Mutating a nanobody against ATP synthase subunit delta

The target is ATP synthase subunit delta from a Planctomycetota bacterium.

Target sequence: MLIEKIPALYGRALLEAADDAGVLDEVAEEVAFFGDLLAEDADLVLFVESPRIESSRKSDVFERTLRGKGTDIFVNFLLLLVDKGREGELRAVLEAFGTLHDEHIGLVRVEVVSSRSFKAENVENLSAAISASLGKEVVVNNKVDPEMLGGIIVRYEGMVADGSLKTALKELRSEMLSLKFESELVHEN

Starting nanobody, numbered sequentially along the chain: EVQLVESGGGLVQAGGSLRLSCAASGFTISDYFMYWYRQAPGKEREWVAAILTNGNTSYADSVKGRFTISRDNSKNTVYLQMNSLKPEDTAVYYCNVVRPTGVGLGPQYWGQGTQVTVSS

Computed backbone of the complex, before any changes:
């Protein structure tokens, strides 16, 4: 029997409650939006996660700013975290939800790290081809790391139950290495 | 069987006060998040106040400083004390509860509502 970590337990509970209530898409958008806010605003993270901020201030801010604007499922869930003293794990809970939601809808996320950017058209064509081949929705994101010494790093998560998917991603890596970059010769950093 | 019965509504002059009650049966209110909502004619239902299981309270900006949510566990009842009432406070007021469980939330329950009318 696997013991789930606390953030995964809360993330699963949110997903199940939202799905049962027929608002899973709305809640997923709210999770993504709030996760982005937390990623971009260190002061918001400090407010939510700091044990020096009273729980009453946290719950009051969530109610006043989000109630009536977000789904009741999502707002009540934030209040549940504060009530249980788990609001310090909010970012981890939202990340766990995102992973579980991707699995729920059959989404495969692939990150390709390279020293120079690929043409957006080539990235889109490859993601569409892999999607059609696997019968799953695939999103490819190209990240540039100019300090890479060369080559391409392909990262994927939550997919390794199917060995054919791993092979398809290796072929994707090979095809992207053979593609003509929009700009000049790849420069080793 | 879970039931919520609101009472205490009525007609009151602007500047006056009312105290709403939400009597619960079939459960213990100390285990629940408890809320007051209101719905004015032709408008969507809006949140007014909350009291959480740990006693934390919150208020909508439009009522903060004028309304006070409280509970009496011995009477299994939640209250909304409404002071300095304005015509804009005219609405049907609803009691709402949600039970936090383990890592999730149980079903919501609503009362039938009580009418508050504030005349100018």
């Amino acid at each position: 029997m696997l013991i789930e970590k606390i953030p995964a337990l809360y993330g699963r509970a949110l997903l199940e409650a939202a799905d049962d209530a027929g608002v899973l898409d709305e809640v997923a958008e709210e999770v993504a939006f709030f996760g982005d806010l937390l990623a971009e605003d260190a002061d918001l993270v400090l407010f939510v996660e700091s044990p020096r901020i009273e729980s009453s201030r946290k719950s009051d801010v969530f109610e006043r700013t989000l109630r009536g604007k977000g789904t009741d499922i999502f707002v009540n869930f934030l209040l549940l975290l504060v009530d249980k003293g788990r609001e310090g794990e909010l970012r981890a809970v939202l990340e766990a939800f995102g992973t579980l939601h991707d699995e729920h809808i059959g989404l495969v996320r692939v990150e390709v790290v390279s020293s120079r950017s690929f043409k957006a058209e080539n990235v889109e064509n490859l993601s569409a081809a892999i999607s059609a081949s696997l019968g799953k929705e695939v999103v490819v994101n190209n990240k540039v790391d100019p300090e890479m010494l060369g080559g391409i790093i392909v990262r994927y998560e939550g997919m390794v139950a199917d060995g054919s998917l791993k092979t398809a991603l290796k072929e994707l890596r090979s095809e992207m290495l053979s593609l003509k970059f929009e700009s000049e010769l790849v420069h080793e950093n | 069987e879970v039931q919520l019965v609101e009472s205490g509504g009525g007609l009151v002059q602007a500047g006056g006060s009312l105290r709403l009650s939400c009597a619960a049966s079939g459960f213990t209110i100390s285990d629940y998040f408890m809320y007051w909502y209101r719905q004015a004619p032709g408008k969507e239902r809006e949140w007014v106040a909350a009291i959480l299981t740990n006693g934390n309270t919150s208020y909508a900006d439009s009522v903060k400083g004028r309304f006070t949510i409280s509970r009496d566990n011995s009477k299994n009842t939640v209250y909304l004390q409404m002071n300095s009432l304005k015509p804009e406070d005219t609405a049907v007021y609803y009691c709402n509860v949600v039970r936090p469980t383990g890592v999730g939330l149980g079903p919501q329950y609503w009362g039938q509502g009580t009418q508050v009318t504030v005349s100018s």

Every structure and binding outcome here comes from prediction, and nothing has been measured.

The first mutant combines Y59S in CDR2 with L105I in CDR3, and predicted binding is essentially unchanged. Ser59, like the tyrosine it replaces, only grazes the target's Asp60 and Arg64. Ile105 rests against the target's Asn76 and Leu80 just as leucine does, so this helical surface seems to accept either shape. The starting design remains the template, the best design so far and the one that receives the next mutations.

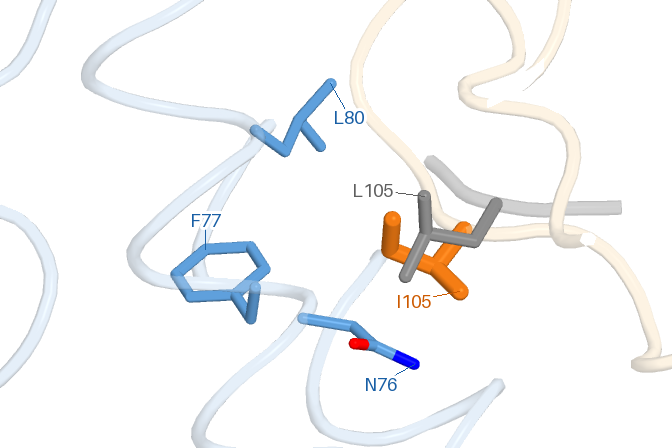
L105I beside the target's Asn76, Phe77 and Leu80, with the old side chain in gray, the new one in orange and target residues in blue. Throughout, dashed lines are the polar contacts of just the one model drawn; the text counts only contacts that most of the models share.

N54K, in CDR2, is expected to give a stronger binder. The original asparagine makes only glancing contact with the target's Ser55 and Asp83, whereas lysine forms a hydrogen bond to the backbone of Asp83. Its longer reach probably helps, and a positive charge should be comfortable near an aspartate. This mutant becomes the template.

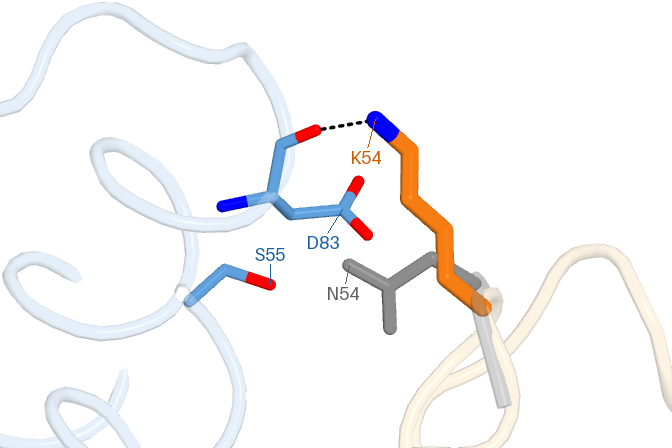
N54K with the target's Ser55 and Asp83.

With N56R and Y59T, both in CDR2, predicted binding is sharply reduced. The mutant cannot be placed reliably on the target, so there are no new contacts to read. In the template, Asn56 hydrogen bonds to the target's Ser55 and Ser59 and lies against Ser56, while the nanobody's Tyr59 is peripheral. A long arginine may not fit where a compact amide does, although the two mutations are not tested separately.

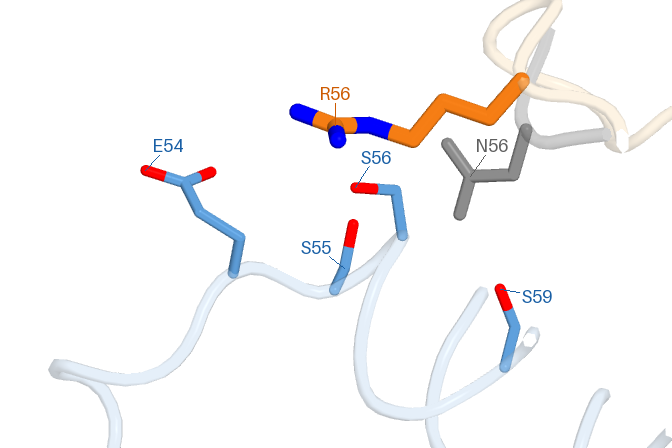
N56R laid onto the template's pose, near the target's Glu54, Ser55, Ser56 and Ser59.

Pairing A50G with Y59H, again in CDR2, improves predicted binding. Glycine gives up alanine's faint contact with the target's Glu63, and histidine stays as loosely associated with Asp60 and Arg64 as tyrosine. The visible changes are elsewhere: the nanobody's Tyr35 switches its hydrogen bond from the target's Asn76 to Glu63, and its Thr53 settles against Asp83. Removing a methyl group might make room for this adjustment, but neither mutation can be credited alone. Both join Lys54 in the template.

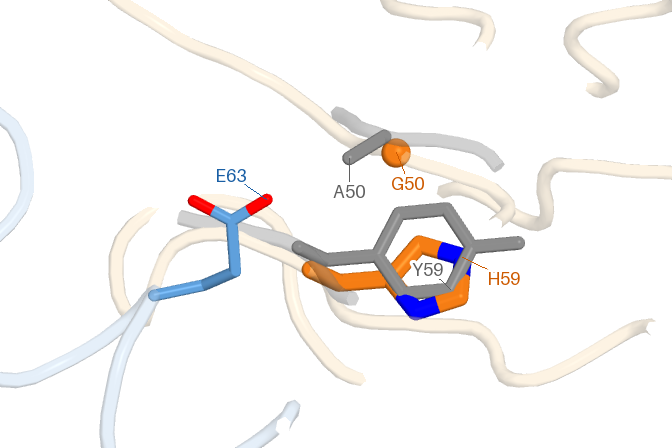
A50G and Y59H, shown with the target's Glu63.

The mutant carrying K54E in CDR2 and Q108Y in CDR3 is expected to be a much weaker binder. Glu54 replaces the lysine's hydrogen bond with a negative charge close to the target's Asp83, and the nanobody's Asn56 loses its bond to the target's Ser59. Tyr108 actually adds contact, leaning on Ile73 and hydrogen bonding to Asn76, which glutamine only skims. Charge repulsion is the likelier culprit, though the tyrosine cannot be cleared.

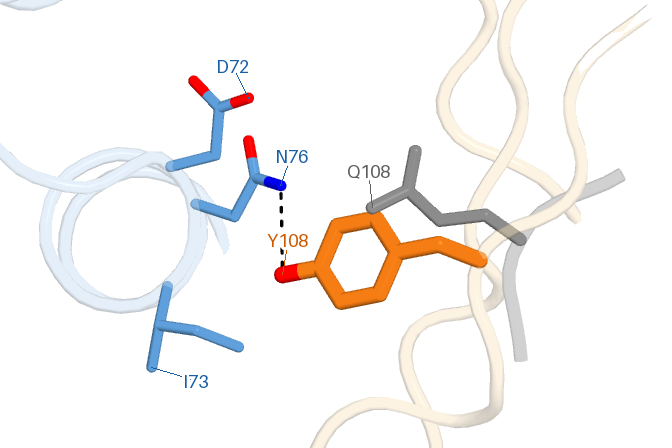
Q108Y with the target's Asp72, Ile73 and Asn76.

Next come K54N and S58H in CDR2, and predicted binding is reduced. Ser58 already hydrogen bonds to the target's Asp60 and touches Glu63. Histidine keeps these contacts and extends to the target's Ser56 and Ser59, hydrogen bonding to the latter. However, the nanobody's Asn56 loses its bonds to Ser55 and Ser59, and the restored Asn54 lacks lysine's hold on Asp83. A larger side chain can gain contacts while its neighbors lose theirs.

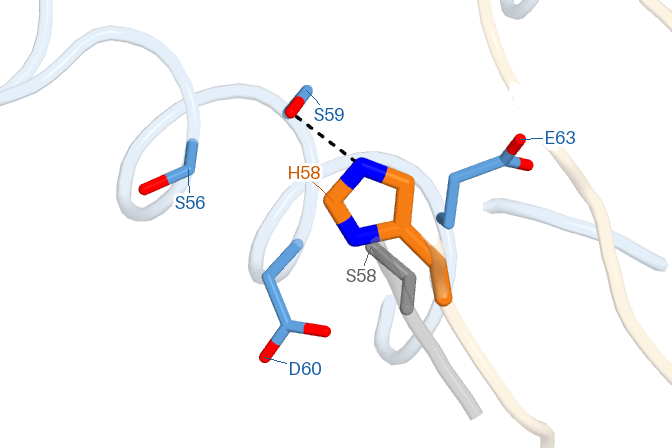
S58H among the target's Ser56, Ser59, Asp60 and Glu63.

K54N on its own is also expected to give a weaker binder. The bond to the target's Asp83 backbone disappears, along with Thr53's close fit against Asp83 and Asn56's bond to the target's Ser59. This supports the value of lysine, which may steady the surrounding loop. It also means the reversion could account for the previous result without any harm from His58.

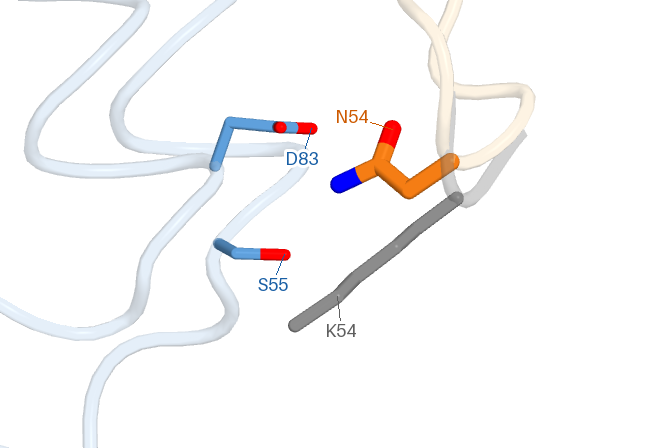
K54N with the target's Ser55 and Asp83.

L52K, in CDR2, greatly reduces predicted binding. Leu52 makes a hydrophobic contact with the target's Leu79. Lysine still reaches Leu79 and even adds a salt bridge to Glu63, but the nanobody's Asn56 loses its hydrogen bonds to Ser55 and Ser59, and Thr53 fits less closely against Asp83. The salt bridge apparently cannot pay for putting a charge on a greasy patch and disturbing the loop.

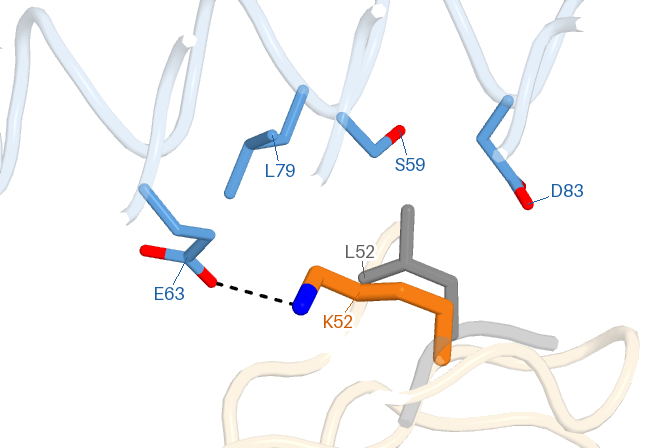
L52K with the target's Ser59, Glu63, Leu79 and Asp83.

For L105V in CDR3, predicted binding stays about the same. Valine covers the target's Asn76 and Leu80 as leucine does, and the nanobody's Gln108 picks up a hydrogen bond to Asp72. Together with the earlier isoleucine, this suggests that several branched hydrophobic residues will serve here. The template keeps its leucine.

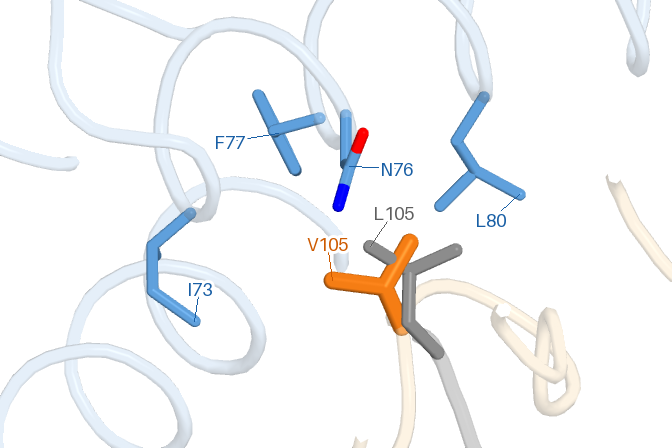
L105V facing the target's Ile73, Asn76, Phe77 and Leu80.

P100Y, also in CDR3, leaves predicted binding roughly where it is. Proline only brushes the target's Leu80 and Asp83, while tyrosine lies against Leu80 and Lys84 and hydrogen bonds to Asp83. The contacts do not explain why this richer interface brings no gain, and the mutation is not kept.

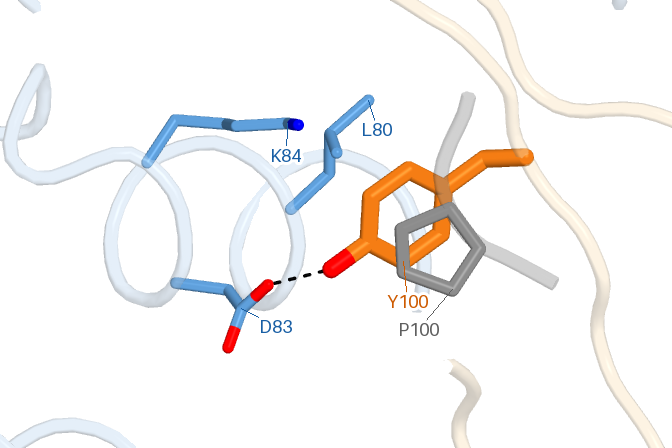
P100Y with the target's Leu80, Asp83 and Lys84.

Combining S58T in CDR2 with P100K in CDR3 is expected to make a far weaker binder, and no dependable bound arrangement emerges. Threonine adds a branch where serine fits against the target's Asp60 and Glu63. Lysine brings a charge near Asp83, but also near the hydrophobic Leu80 and the positive Lys84. Either change could be responsible.

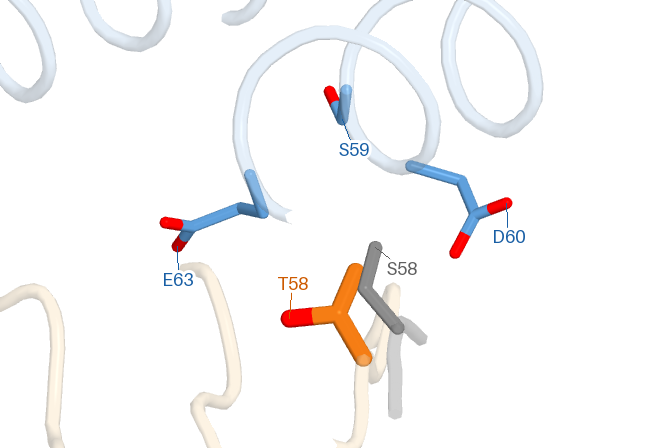
S58T with the target's Ser59, Asp60 and Glu63.

With G102D in CDR3, predicted binding is largely unchanged. Glycine has only marginal contact with the target's Tyr10 and Lys84. In the mutant, the backbone of Asp102 hydrogen bonds to Tyr10, and the neighboring Thr101 bonds through its backbone to Lys84. Meanwhile the nanobody's Val103 slips off Leu9, and Tyr35 trades Glu63 for Asn76. Gains and losses may simply cancel, and the template retains glycine.

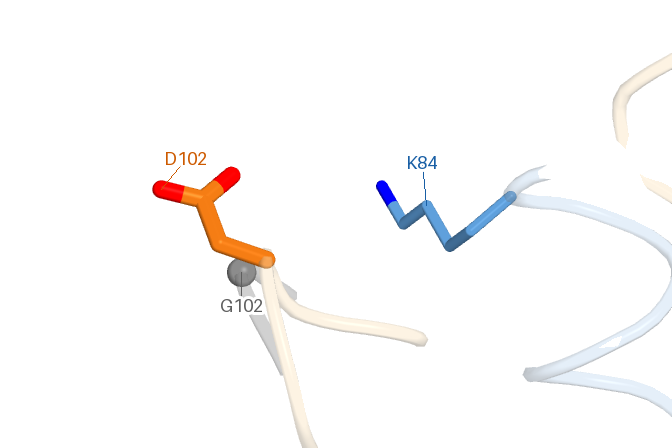
G102D near the target's Lys84.

Predicted binding falls steeply with N56S in CDR2 and V98D in CDR3. The prediction does not settle on a trustworthy complex. Serine may be too short to reproduce Asn56's hydrogen bonds to the target's Ser55 and Ser59, while aspartate introduces a charge where valine lightly meets Asn76. Both replacements of Asn56 appear in mutants with heavy predicted losses, but each has a companion mutation, so the case for asparagine is circumstantial.

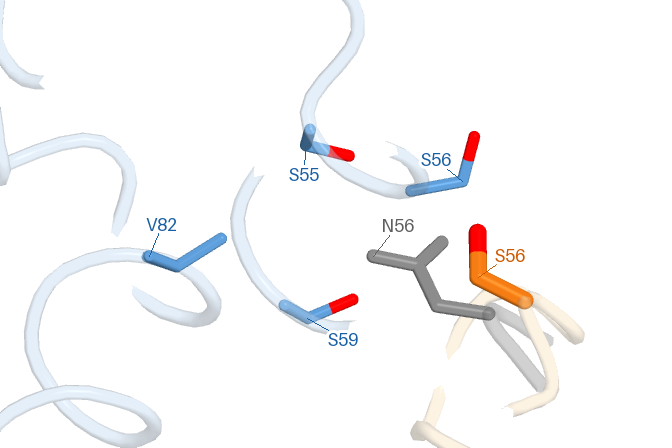
N56S laid onto the template's pose, near the target's Ser55, Ser56, Ser59 and Val82.

The pair L52A in CDR2 and V98T in CDR3 is expected to bind much more weakly, and its position on the target is uncertain. Alanine removes most of the side chain that meets the target's Leu79, while threonine preserves valine's shape near Asn76 but makes it more polar. Given the lysine result, position 52 probably needs to be both sizable and hydrophobic, although Thr98 may contribute to the loss.

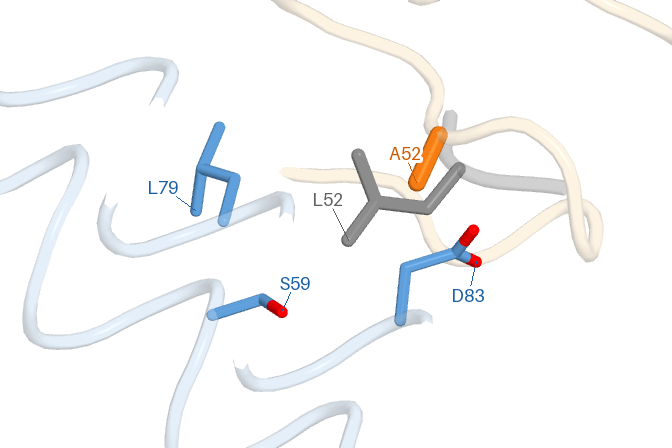
L52A with the target's Ser59, Leu79 and Asp83.

F33P, in CDR1, causes a large drop in predicted binding, again without a credible docked structure. In the template, the Phe33 ring spreads across the target's Leu79, Leu80 and Asp83. Proline cannot cover that area and also constrains the backbone, so the damage could come from lost hydrophobic contact, a distorted nanobody, or both.

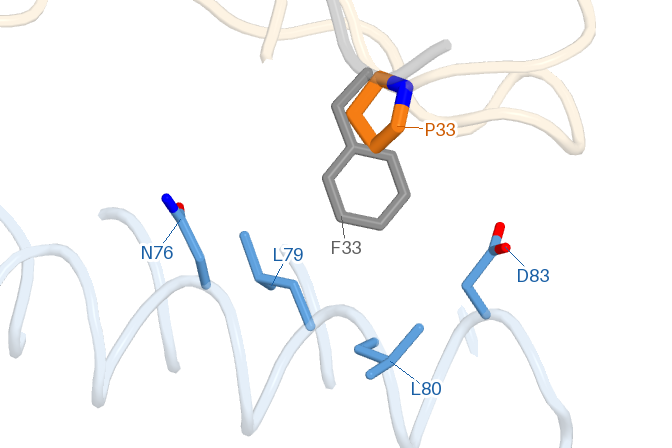
F33P laid onto the template's pose, near the target's Asn76, Leu79, Leu80 and Asp83.

P100V and L105V together in CDR3 are expected to yield a stronger binder. Val100 sits firmly against the target's Leu80, which proline hardly reaches. Val105 maintains contact with Asn76 and Leu80, and Gln108 again bonds to Asp72. Since L105V alone is neutral, the gain points to Val100 or to the combination. Tyrosine at position 100 also reaches Leu80 without benefit, so the fit of a compact side chain may matter more than contact alone. Both mutations are kept.

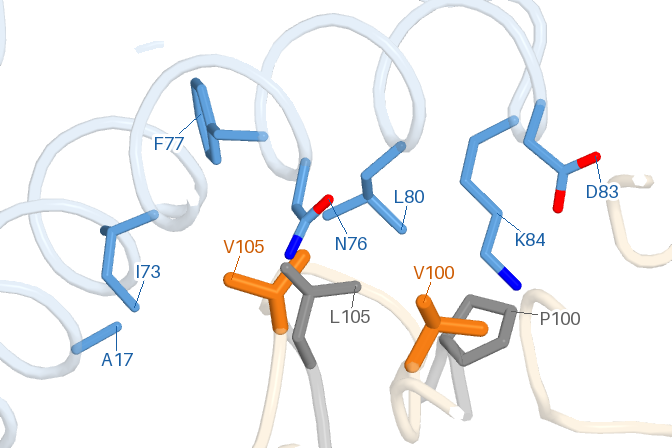
P100V and L105V with the target's Ala17, Ile73, Asn76, Phe77, Leu80, Asp83 and Lys84.

This mutant is the best design overall, carrying A50G, N54K, Y59H, P100V and L105V. Its modelled interface is confident, and it is expected to be a much stronger binder than the starting nanobody.

Final sequence: EVQLVESGGGLVQAGGSLRLSCAASGFTISDYFMYWYRQAPGKEREWVAGILTKGNTSHADSVKGRFTISRDNSKNTVYLQMNSLKPEDTAVYYCNVVRVTGVGVGPQYWGQGTQVTVSS

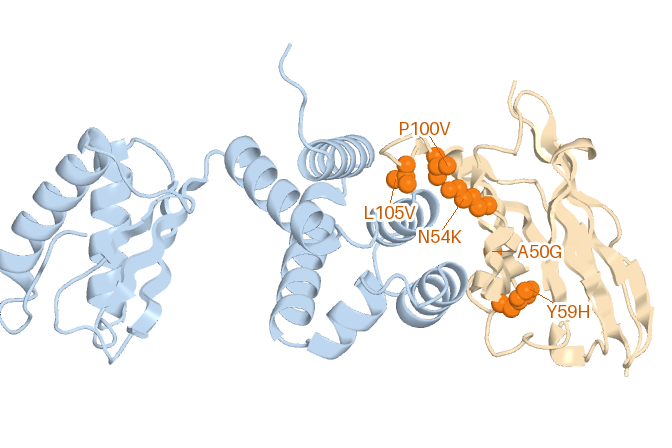
The final complex, with the target in pale blue, the nanobody in pale orange and the side chains that differ from the start as orange spheres.

Against this target, the predictions favor hydrophobic cover for the helix bearing Leu79 and Leu80. The nanobody supplies it with an aromatic ring at position 33, leucine at 52, valine at 100 and a branched hydrophobic residue at 105. Nearby, its Val103 rests on the target's Tyr10 and Ala13.

Around that center, the predictions favor well-placed polar groups. The nanobody's Thr53 and Lys54 engage the target's Asp83, its Asn56 bonds to Ser55 and Ser59, and its Ser58 bonds to Asp60. Its Tyr35 and Trp47 lie against the target's Glu63 and Arg67, and its Asp61 forms a salt bridge with Arg64, though these three nanobody residues are never varied. Gly50 and His59 are favored as a pair.

The predictions argue against proline at position 33, a charged or very small residue at 52, and giving up lysine at 54, especially for an acid. Replacing Asn56 or Val98 looks risky, as does combining Thr58 with Lys100, although this evidence comes only from double mutants. Extra contacts alone do not ensure better predicted binding, particularly when they come at the expense of the hydrogen bonds CDR2 already makes.